Shaping a nanobody against ComG operon protein 7

The target is ComG operon protein 7 from the Bacillus cereus group, possibly a single domain of it: MKLIEQKFLLDELLNQSITDIKKDLQQKEKEGTFFFQYEKGEASGNYVFENDLILVALQCTLKQEAFYTVSFRYRKKDGKIVDWIEG

The starting binder is a nanobody of 116 residues: QVQLQESGGGLVQAGGSLRLSCVASGRTFGLNSMVWFRQAPGKERKFVAAIFNRIIHYAESVKGRFTISRDNAKNTVHLQMNSLKPEDTAVYYCHSIDPRERADYWGKGTQVTVSS

In silico complex, binder last:
Amino acid sequence: MKLIEQKFLLDELLNQSITDIKKDLQQKEKEGTFFFQYEKGEASGNYVFENDLILVALQCTLKQEAFYTVSFRYRKKDGKIVDWIEG
Amino acid sequence: QVQLQESGGGLVQAGGSLRLSCVASGRTFGLNSMVWFRQAPGKERKFVAAIFNRIIHYAESVKGRFTISRDNAKNTVHLQMNSLKPEDTAVYYCHSIDPRERADYWGKGTQVTVSS
Repeated sequence: MKLIEQKFLLDELLNQSITDIKKDLQQKEKEGTFFFQYEKGEASGNYVFENDLILVALQCTLKQEAFYTVSFRYRKKDGKIVDWIEG
Repeated sequence: QVQLQESGGGLVQAGGSLRLSCVASGRTFGLNSMVWFRQAPGKERKFVAAIFNRIIHYAESVKGRFTISRDNAKNTVHLQMNSLKPEDTAVYYCHSIDPRERADYWGKGTQVTVSS
């Protein structure tokens, strides 16, 4: 698989997972983990509460084992992602 | 699995320093995500610092005073706490994640007491 194709697949997985993470976090009130399985790979990680923000650590992994990691702070109040840091 | 053991707590005067350690044993999945929390009596547990792979985060209240680091060869994460204040008094817990087993791990905690 070419590097350009891997990048597109990881970006798609990331976008899918962000949507699902936001939905999952609506009902959460304490630290925990998440795991989402998709056809092209998986998204996994953890979150911790920091006042009105949720600090999320996310790894997206393709079935071919290429992966992407990021952490960000999520503000549940207005649905905005702040402090995006790629690893 | 994974067992976490904190150490390095104790009694210290305000302005002093302590170095906490968290040693992980067992399977090493989840060591990529290590978080320190603290809990004062009667209070909810609060985030202190995290190391996610190579990404480091601090709570605003400890920025510039605390430093998190990891020694992968020893499966150990450290929290260097400088310029300690009475409000830092708490039980400090380390937390590690294993997303593939959908499990998280907590240590038993280590007490830090900062006197005026």

The site lies mostly on the target's strands. In the binder's CDR2, Phe52 rests on target Ala57, Ile55 lies against Val70, Ser71 and the Ile85 to Gly87 stretch, and His57 meets Leu55 and Ser71. Binder Ser33, in CDR1, hydrogen bonds to target Asn46, while CDR3 covers target Thr33, Phe35, Ser44 and Asn46. The framework joins in too, with Phe37, Phe47 and Trp106 between them touching target Glu31, Val48, Glu50 and Leu55. Numbering runs sequentially along each chain and follows no antibody scheme.

Every structure and every effect on binding here comes from computation, not experiment. Each variant makes one swap in the baseline, meaning the best design so far, and is compared with it.

1. Does F52D, in CDR2, make the nanobody bind more tightly or more loosely? Prediction: far more loosely. Binder Phe52 lies against target Ala57, and with aspartate there the complex has no reliable modelled arrangement. A likely reason is that a short, charged side chain cannot cover a nonpolar patch as a ring does, and is costly to pull out of water. Phe52 stays.

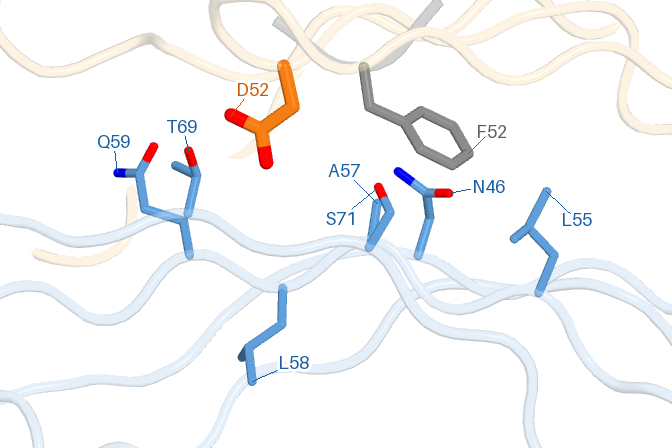
F52D is shown with the old side chain in gray, the new one in orange, and target residues including Leu55, Ala57 and Thr69 in blue. Each close-up shows one of several predicted models, with close polar atoms joined by dashes; the text goes by what most predictions agree on, which may be fewer bonds.

2. Is there any binding penalty from V35L, in CDR1? Prediction: none, and no bonus either. Binder Val35 only grazes target Asn46 and Val48, and the larger leucine does the same. Elsewhere a backbone hydrogen bond appears between binder Glu60 and target Glu50, with no evident benefit. The baseline keeps valine.

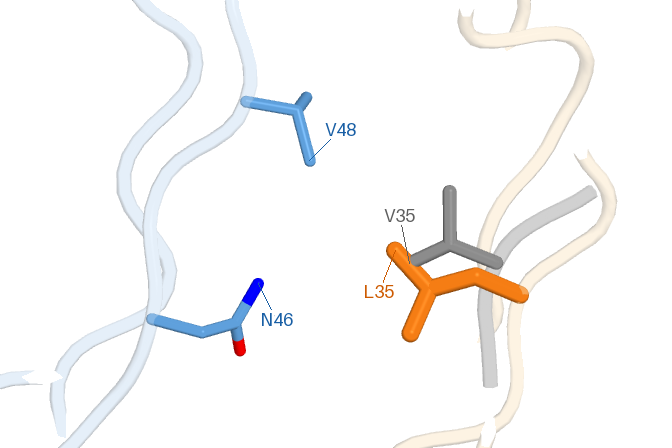
V35L is shown beside target Asn46 and Val48.

3. What verdict would you give R102S, in CDR3? Prediction: unfavourable; binding goes down. Binder Arg102 leans on target Phe35, whereas serine just brushes Thr33. Arginine's long chain and flat end suit an aromatic neighbour, and serine is probably too short to stand in. Binder Pro99 picks up target Thr33 and binder Arg100 picks up Phe35, but these contacts do not make up the difference, so Arg102 remains.

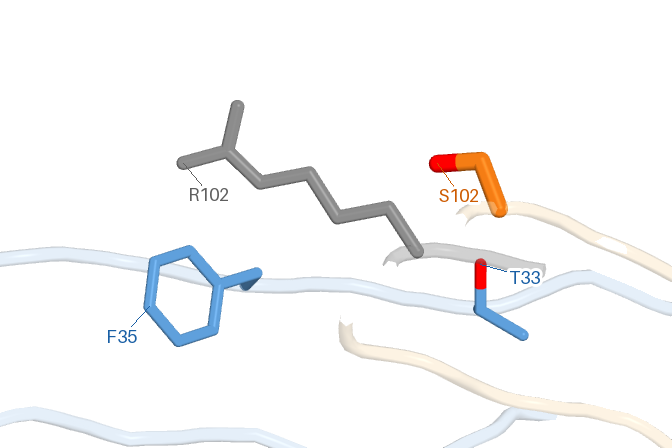
R102S is shown with target Thr33 and Phe35.

4. Would V35I be a gain or a loss for binding? Prediction: neither one. Isoleucine keeps valine's branched shape and adds a carbon, yet it too merely skims target Asn46 and Val48. Taken with leucine, it suggests that this CDR1 position tolerates a little more nonpolar bulk without profiting from it. The baseline is unchanged.

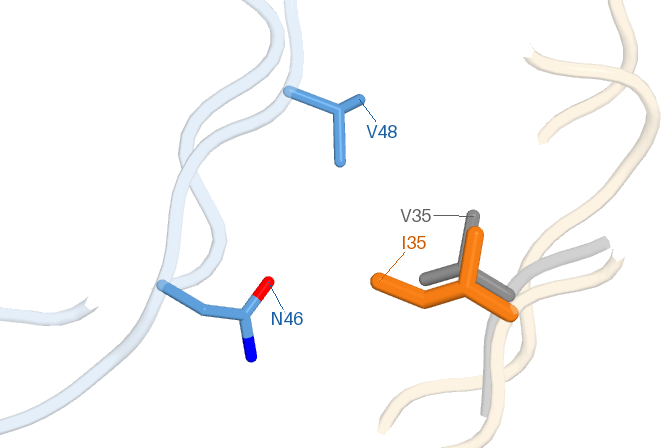
V35I is drawn with target Asn46 and Val48.

5. Does F52R leave binding intact? Prediction: no, it impairs binding severely. The binder gives up the ring that covers target Ala57, and no trustworthy placement emerges from which to read arginine's contacts. Both a negative and a positive side chain now fare badly here, which points to a need for nonpolar surface. The swap is dropped.

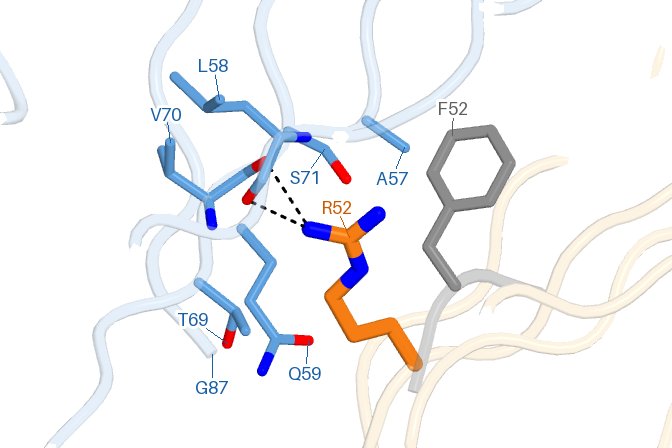
F52R is shown among target residues including Ala57, Gln59, Thr69 and Ser71.

6. Would one anticipate I55Y, in CDR2, to bind less well than the baseline? Prediction: yes, much weaker binding is anticipated. Binder Ile55 nestles against target Val70, Ser71, Ile85, Glu86 and Gly87. The tyrosine variant cannot be positioned with confidence, so its contacts are unknown. Perhaps a large, rigid ring is hard to accommodate at this spot. The baseline retains isoleucine.

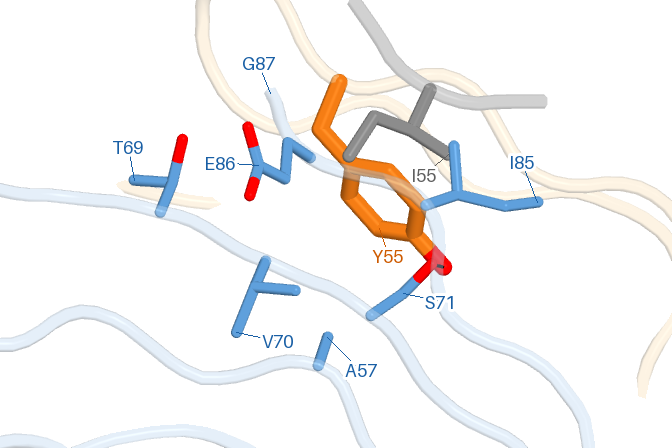
I55Y is shown with target residues including Val70, Ser71, Ile85 and Gly87.

7. Can you tell me whether A50S, in CDR2, tightens or loosens binding? Prediction: it loosens it. Binder Ala50 has no consistent contact with the target, and with serine the modelled complex becomes uncertain, so the contacts do not explain the loss. Even a small added hydroxyl can matter at a position that seems idle. Alanine stays.

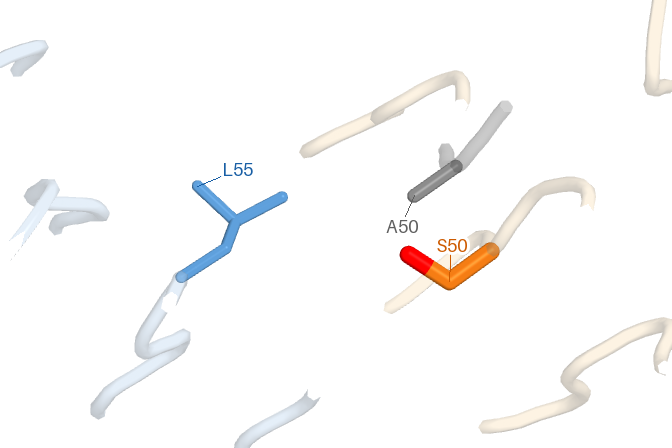
A50S is shown with target Leu55.

8. Does D104Y, in CDR3, carry any binding penalty? Prediction: yes, a heavy one. Binder Asp104 sits against target Thr33, while the tyrosine variant finds no convincing way to sit on the target. The swap removes a charge and adds a bulky ring at once, and either could be responsible. It is not kept.

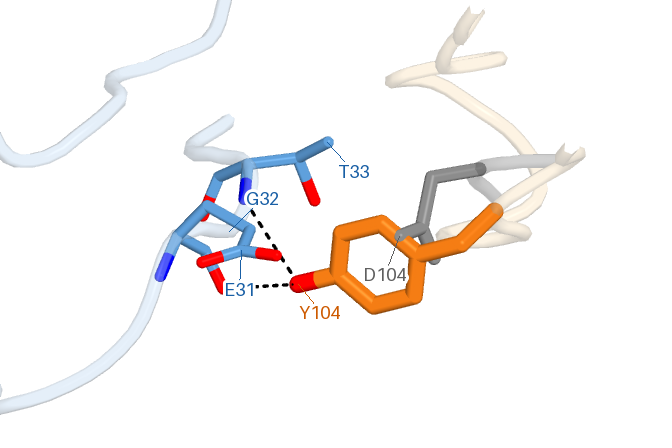
D104Y is shown alongside target Glu31, Gly32 and Thr33.

9. What is your verdict on I97V, in CDR3? Prediction: favourable; binding goes up. Binder Ile97 presses on target Thr33 and Asn46, and valine keeps both partners with one carbon fewer. The contacts alone therefore do not account for the gain, though the smaller branched side chain may fit more easily against these polar residues. I97V enters the baseline.

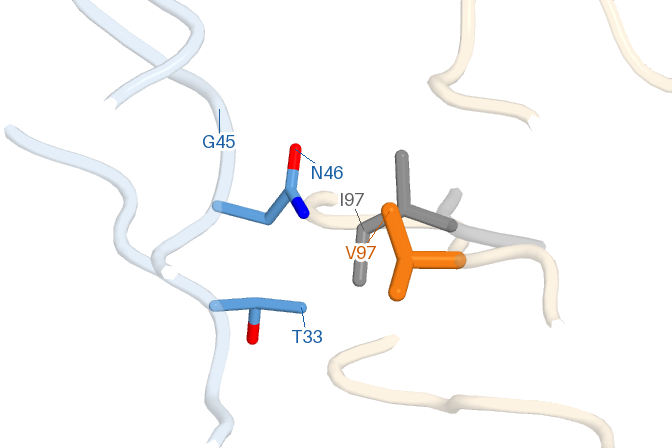
I97V is shown with target Thr33, Gly45 and Asn46.

10. Is R100L, also in CDR3, a gain or a loss? Prediction: a loss. In the current baseline, binder Arg100 lies along target Phe35 and forms a salt bridge with Glu42. Leucine holds neither partner steadily. Although a nonpolar side chain might seem a good match for Phe35, this position appears to need arginine's reach, its positive charge, or both. Arg100 is retained.

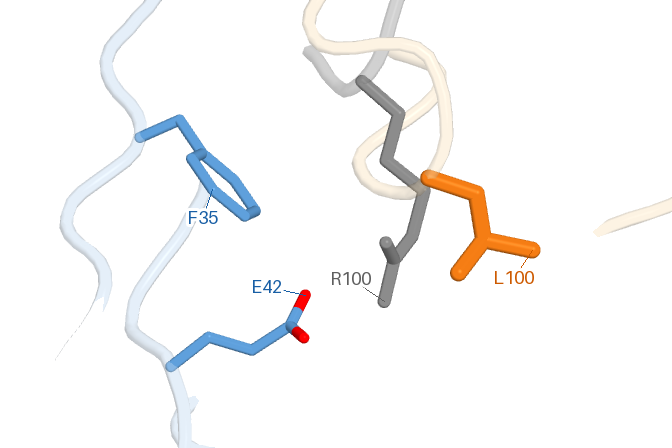
R100L is drawn with target Phe35 and Glu42.

11. Does binding survive L31Q, in CDR1? Prediction: yes, essentially untouched. Binder Leu31 touches target Phe67, and so does glutamine, whose methylene groups can also lie against a ring. The hydrogen bond from binder His57 to target Ser71 disappears without an evident net cost. With nothing gained, the baseline keeps leucine.

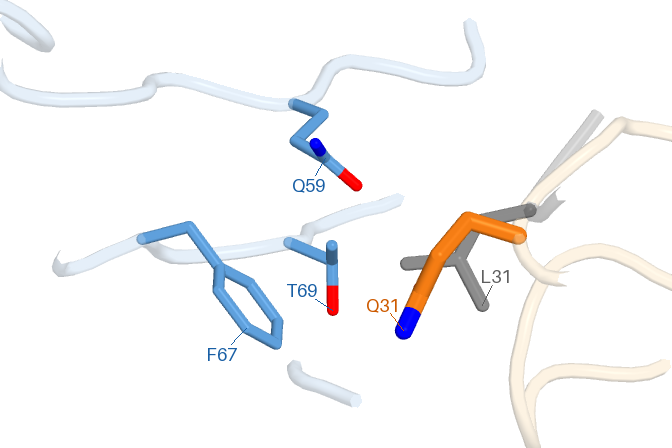
L31Q is shown with target Gln59, Phe67 and Thr69.

12. Should we expect F52G to bind less well than the baseline? Prediction: yes, far less well. Binder Phe52 now spans target Ala57, Leu58 and Thr69, and the glycine variant yields no dependable model of the complex. Glycine introduces no charge, so losing the ring may be damaging in itself, although a more flexible CDR2 could contribute. Phe52 remains.

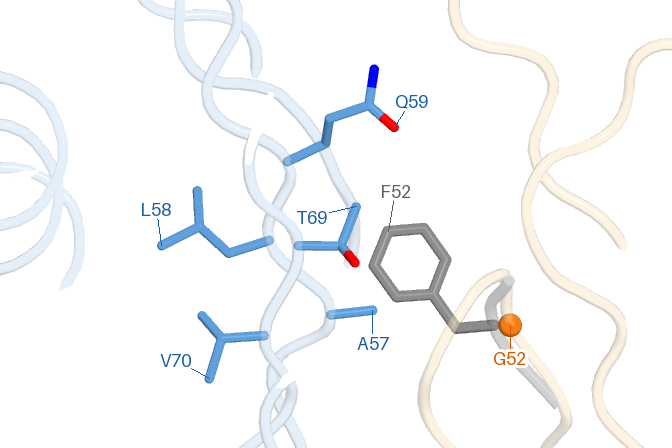
F52G is laid onto the earlier design's pose, with target residues including Ala57, Leu58 and Thr69.

13. Would you say D104E binds more tightly or more loosely than the baseline? Prediction: far more tightly. In this baseline, binder Asp104 has no lasting contact with the target. Glutamate, one methylene longer, reaches target Gly32, but it also brings its negative charge near target Glu31, which should repel it. A slim, flexible extension may suit this spot in a way tyrosine's ring does not, yet the contacts hardly explain so large a gain. The baseline becomes I97V/D104E.

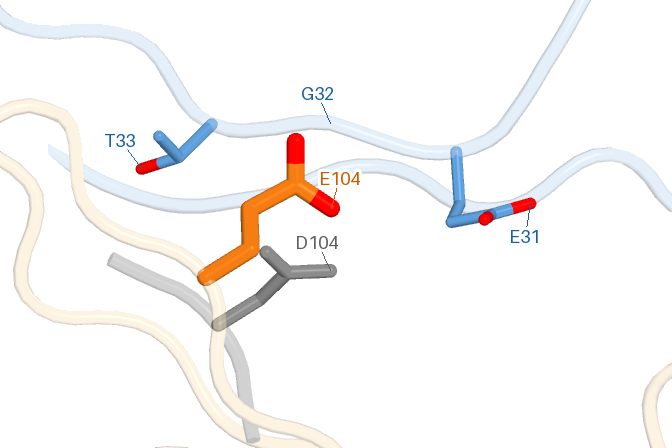
D104E is shown beside target Glu31, Gly32 and Thr33.

14. Is there any penalty for F52Y? Prediction: yes, a large one. Binder Phe52 covers target Ala57, Leu58 and Thr69. Tyrosine keeps only Ala57 of these, adding a contact with target Gly45 and a hydrogen bond to Asn46. The whole binder shifts, and its Val35, Phe37 and Phe47 lose their hold on target Val48, Glu31 and Glu50, respectively. The hydroxyl probably cannot be housed where the plain ring sits, and its new bond comes at the expense of packing elsewhere. The swap is set aside.

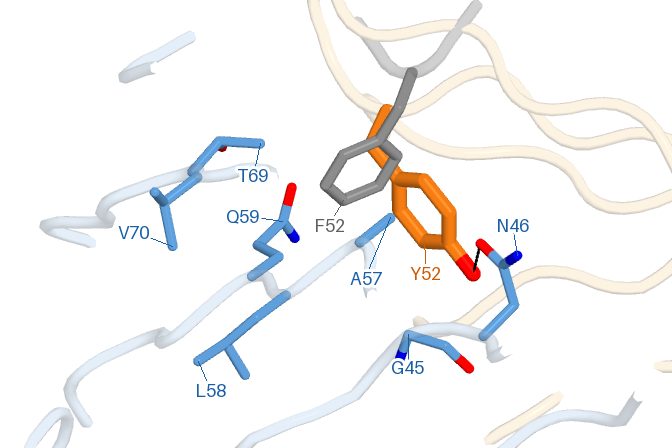
F52Y is shown among target residues including Gly45, Asn46, Ala57 and Thr69.

15. Does I55Y, now made on the I97V/D104E baseline, leave binding intact? Prediction: no, it impairs binding. This time the contacts can be read. Binder Tyr55 hydrogen bonds to target Thr69 and to the backbone of Thr69 and Gly87, and lies against Thr69, Val70, Ile85 and Glu86, while isoleucine's contact with Ser71 is gone. Binder Phe52 also gains target Val56. The added bonds apparently fail to repay the cost of fitting a bulky ring and stripping water from polar groups. Tyrosine is not carried forward.

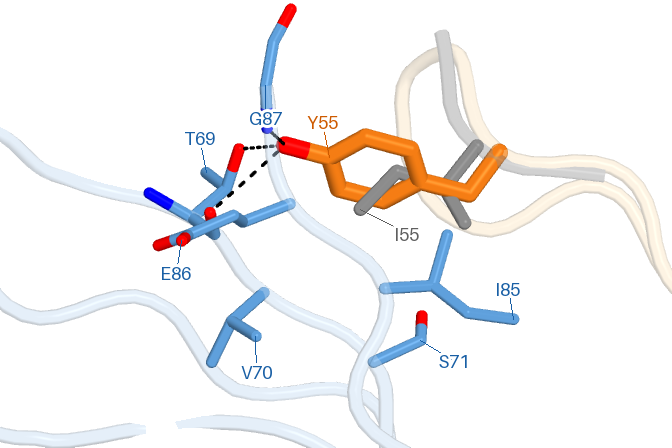
I55Y is drawn with target Thr69, Val70, Ser71, Ile85, Glu86 and Gly87.

16. Would I55V count as a gain or a loss? Prediction: a gain. Binder Ile55 touches target Val70, Ser71, Ile85, Glu86 and Gly87, whereas valine keeps just Ile85 and Gly87. Shedding contacts does not itself explain an improvement, but together with both tyrosine variants it suggests that room is limited and a compact side chain lets CDR2 settle more comfortably. I55V joins the baseline.

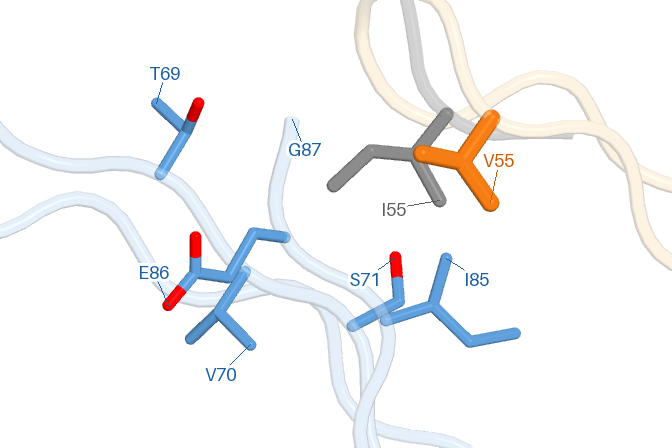
I55V is shown with target Thr69, Val70, Ser71, Ile85, Glu86 and Gly87.

The best design overall is I55V/I97V/D104E. It is predicted to bind far better than the starting nanobody, and its interface is modelled with confidence.

Its sequence is: QVQLQESGGGLVQAGGSLRLSCVASGRTFGLNSMVWFRQAPGKERKFVAAIFNRVIHYAESVKGRFTISRDNAKNTVHLQMNSLKPEDTAVYYCHSVDPRERAEYWGKGTQVTVSS

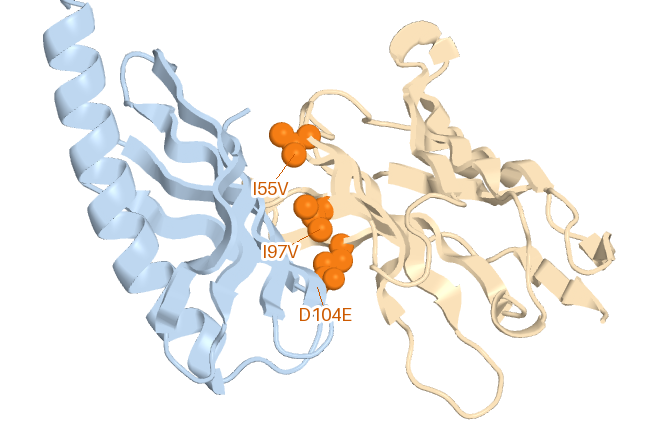
The whole final complex is shown with the target in pale blue, the binder in pale orange, and the side chains that differ from the start as orange spheres.

So what does this target want from a binder? In CDR2, the predictions favour a plain aromatic ring at position 52, over target Ala57 and Leu55, where aspartate, arginine, glycine and even tyrosine all do far worse than phenylalanine. They favour compact, branched valine at binder position 55, against target Ile85 and Gly87, and at 97, against target Thr33 and Asn46. Further along CDR3 they favour long, charged side chains: Arg100 for target Phe35 and Glu42, Arg102 for Phe35, whose backbone it hydrogen bonds in the final model, and glutamate at 104, despite the nearby target Glu31.

The final model also uses hydrogen bonds from binder Ser33 and His57, packing by the framework's Phe37, Phe47 and Trp106, and a salt bridge from binder Arg45 to target Glu31, though no swap tests these residues. Binder positions 31 and 35 tolerate the swaps tried without benefiting. The predictions argue against tyrosine at binder positions 52, 55 and 104, serine at 50, and shorter, uncharged replacements for Arg100 or Arg102. On this surface they favour small adjustments of side-chain size, a single carbon at a time, over added rings or hydroxyls.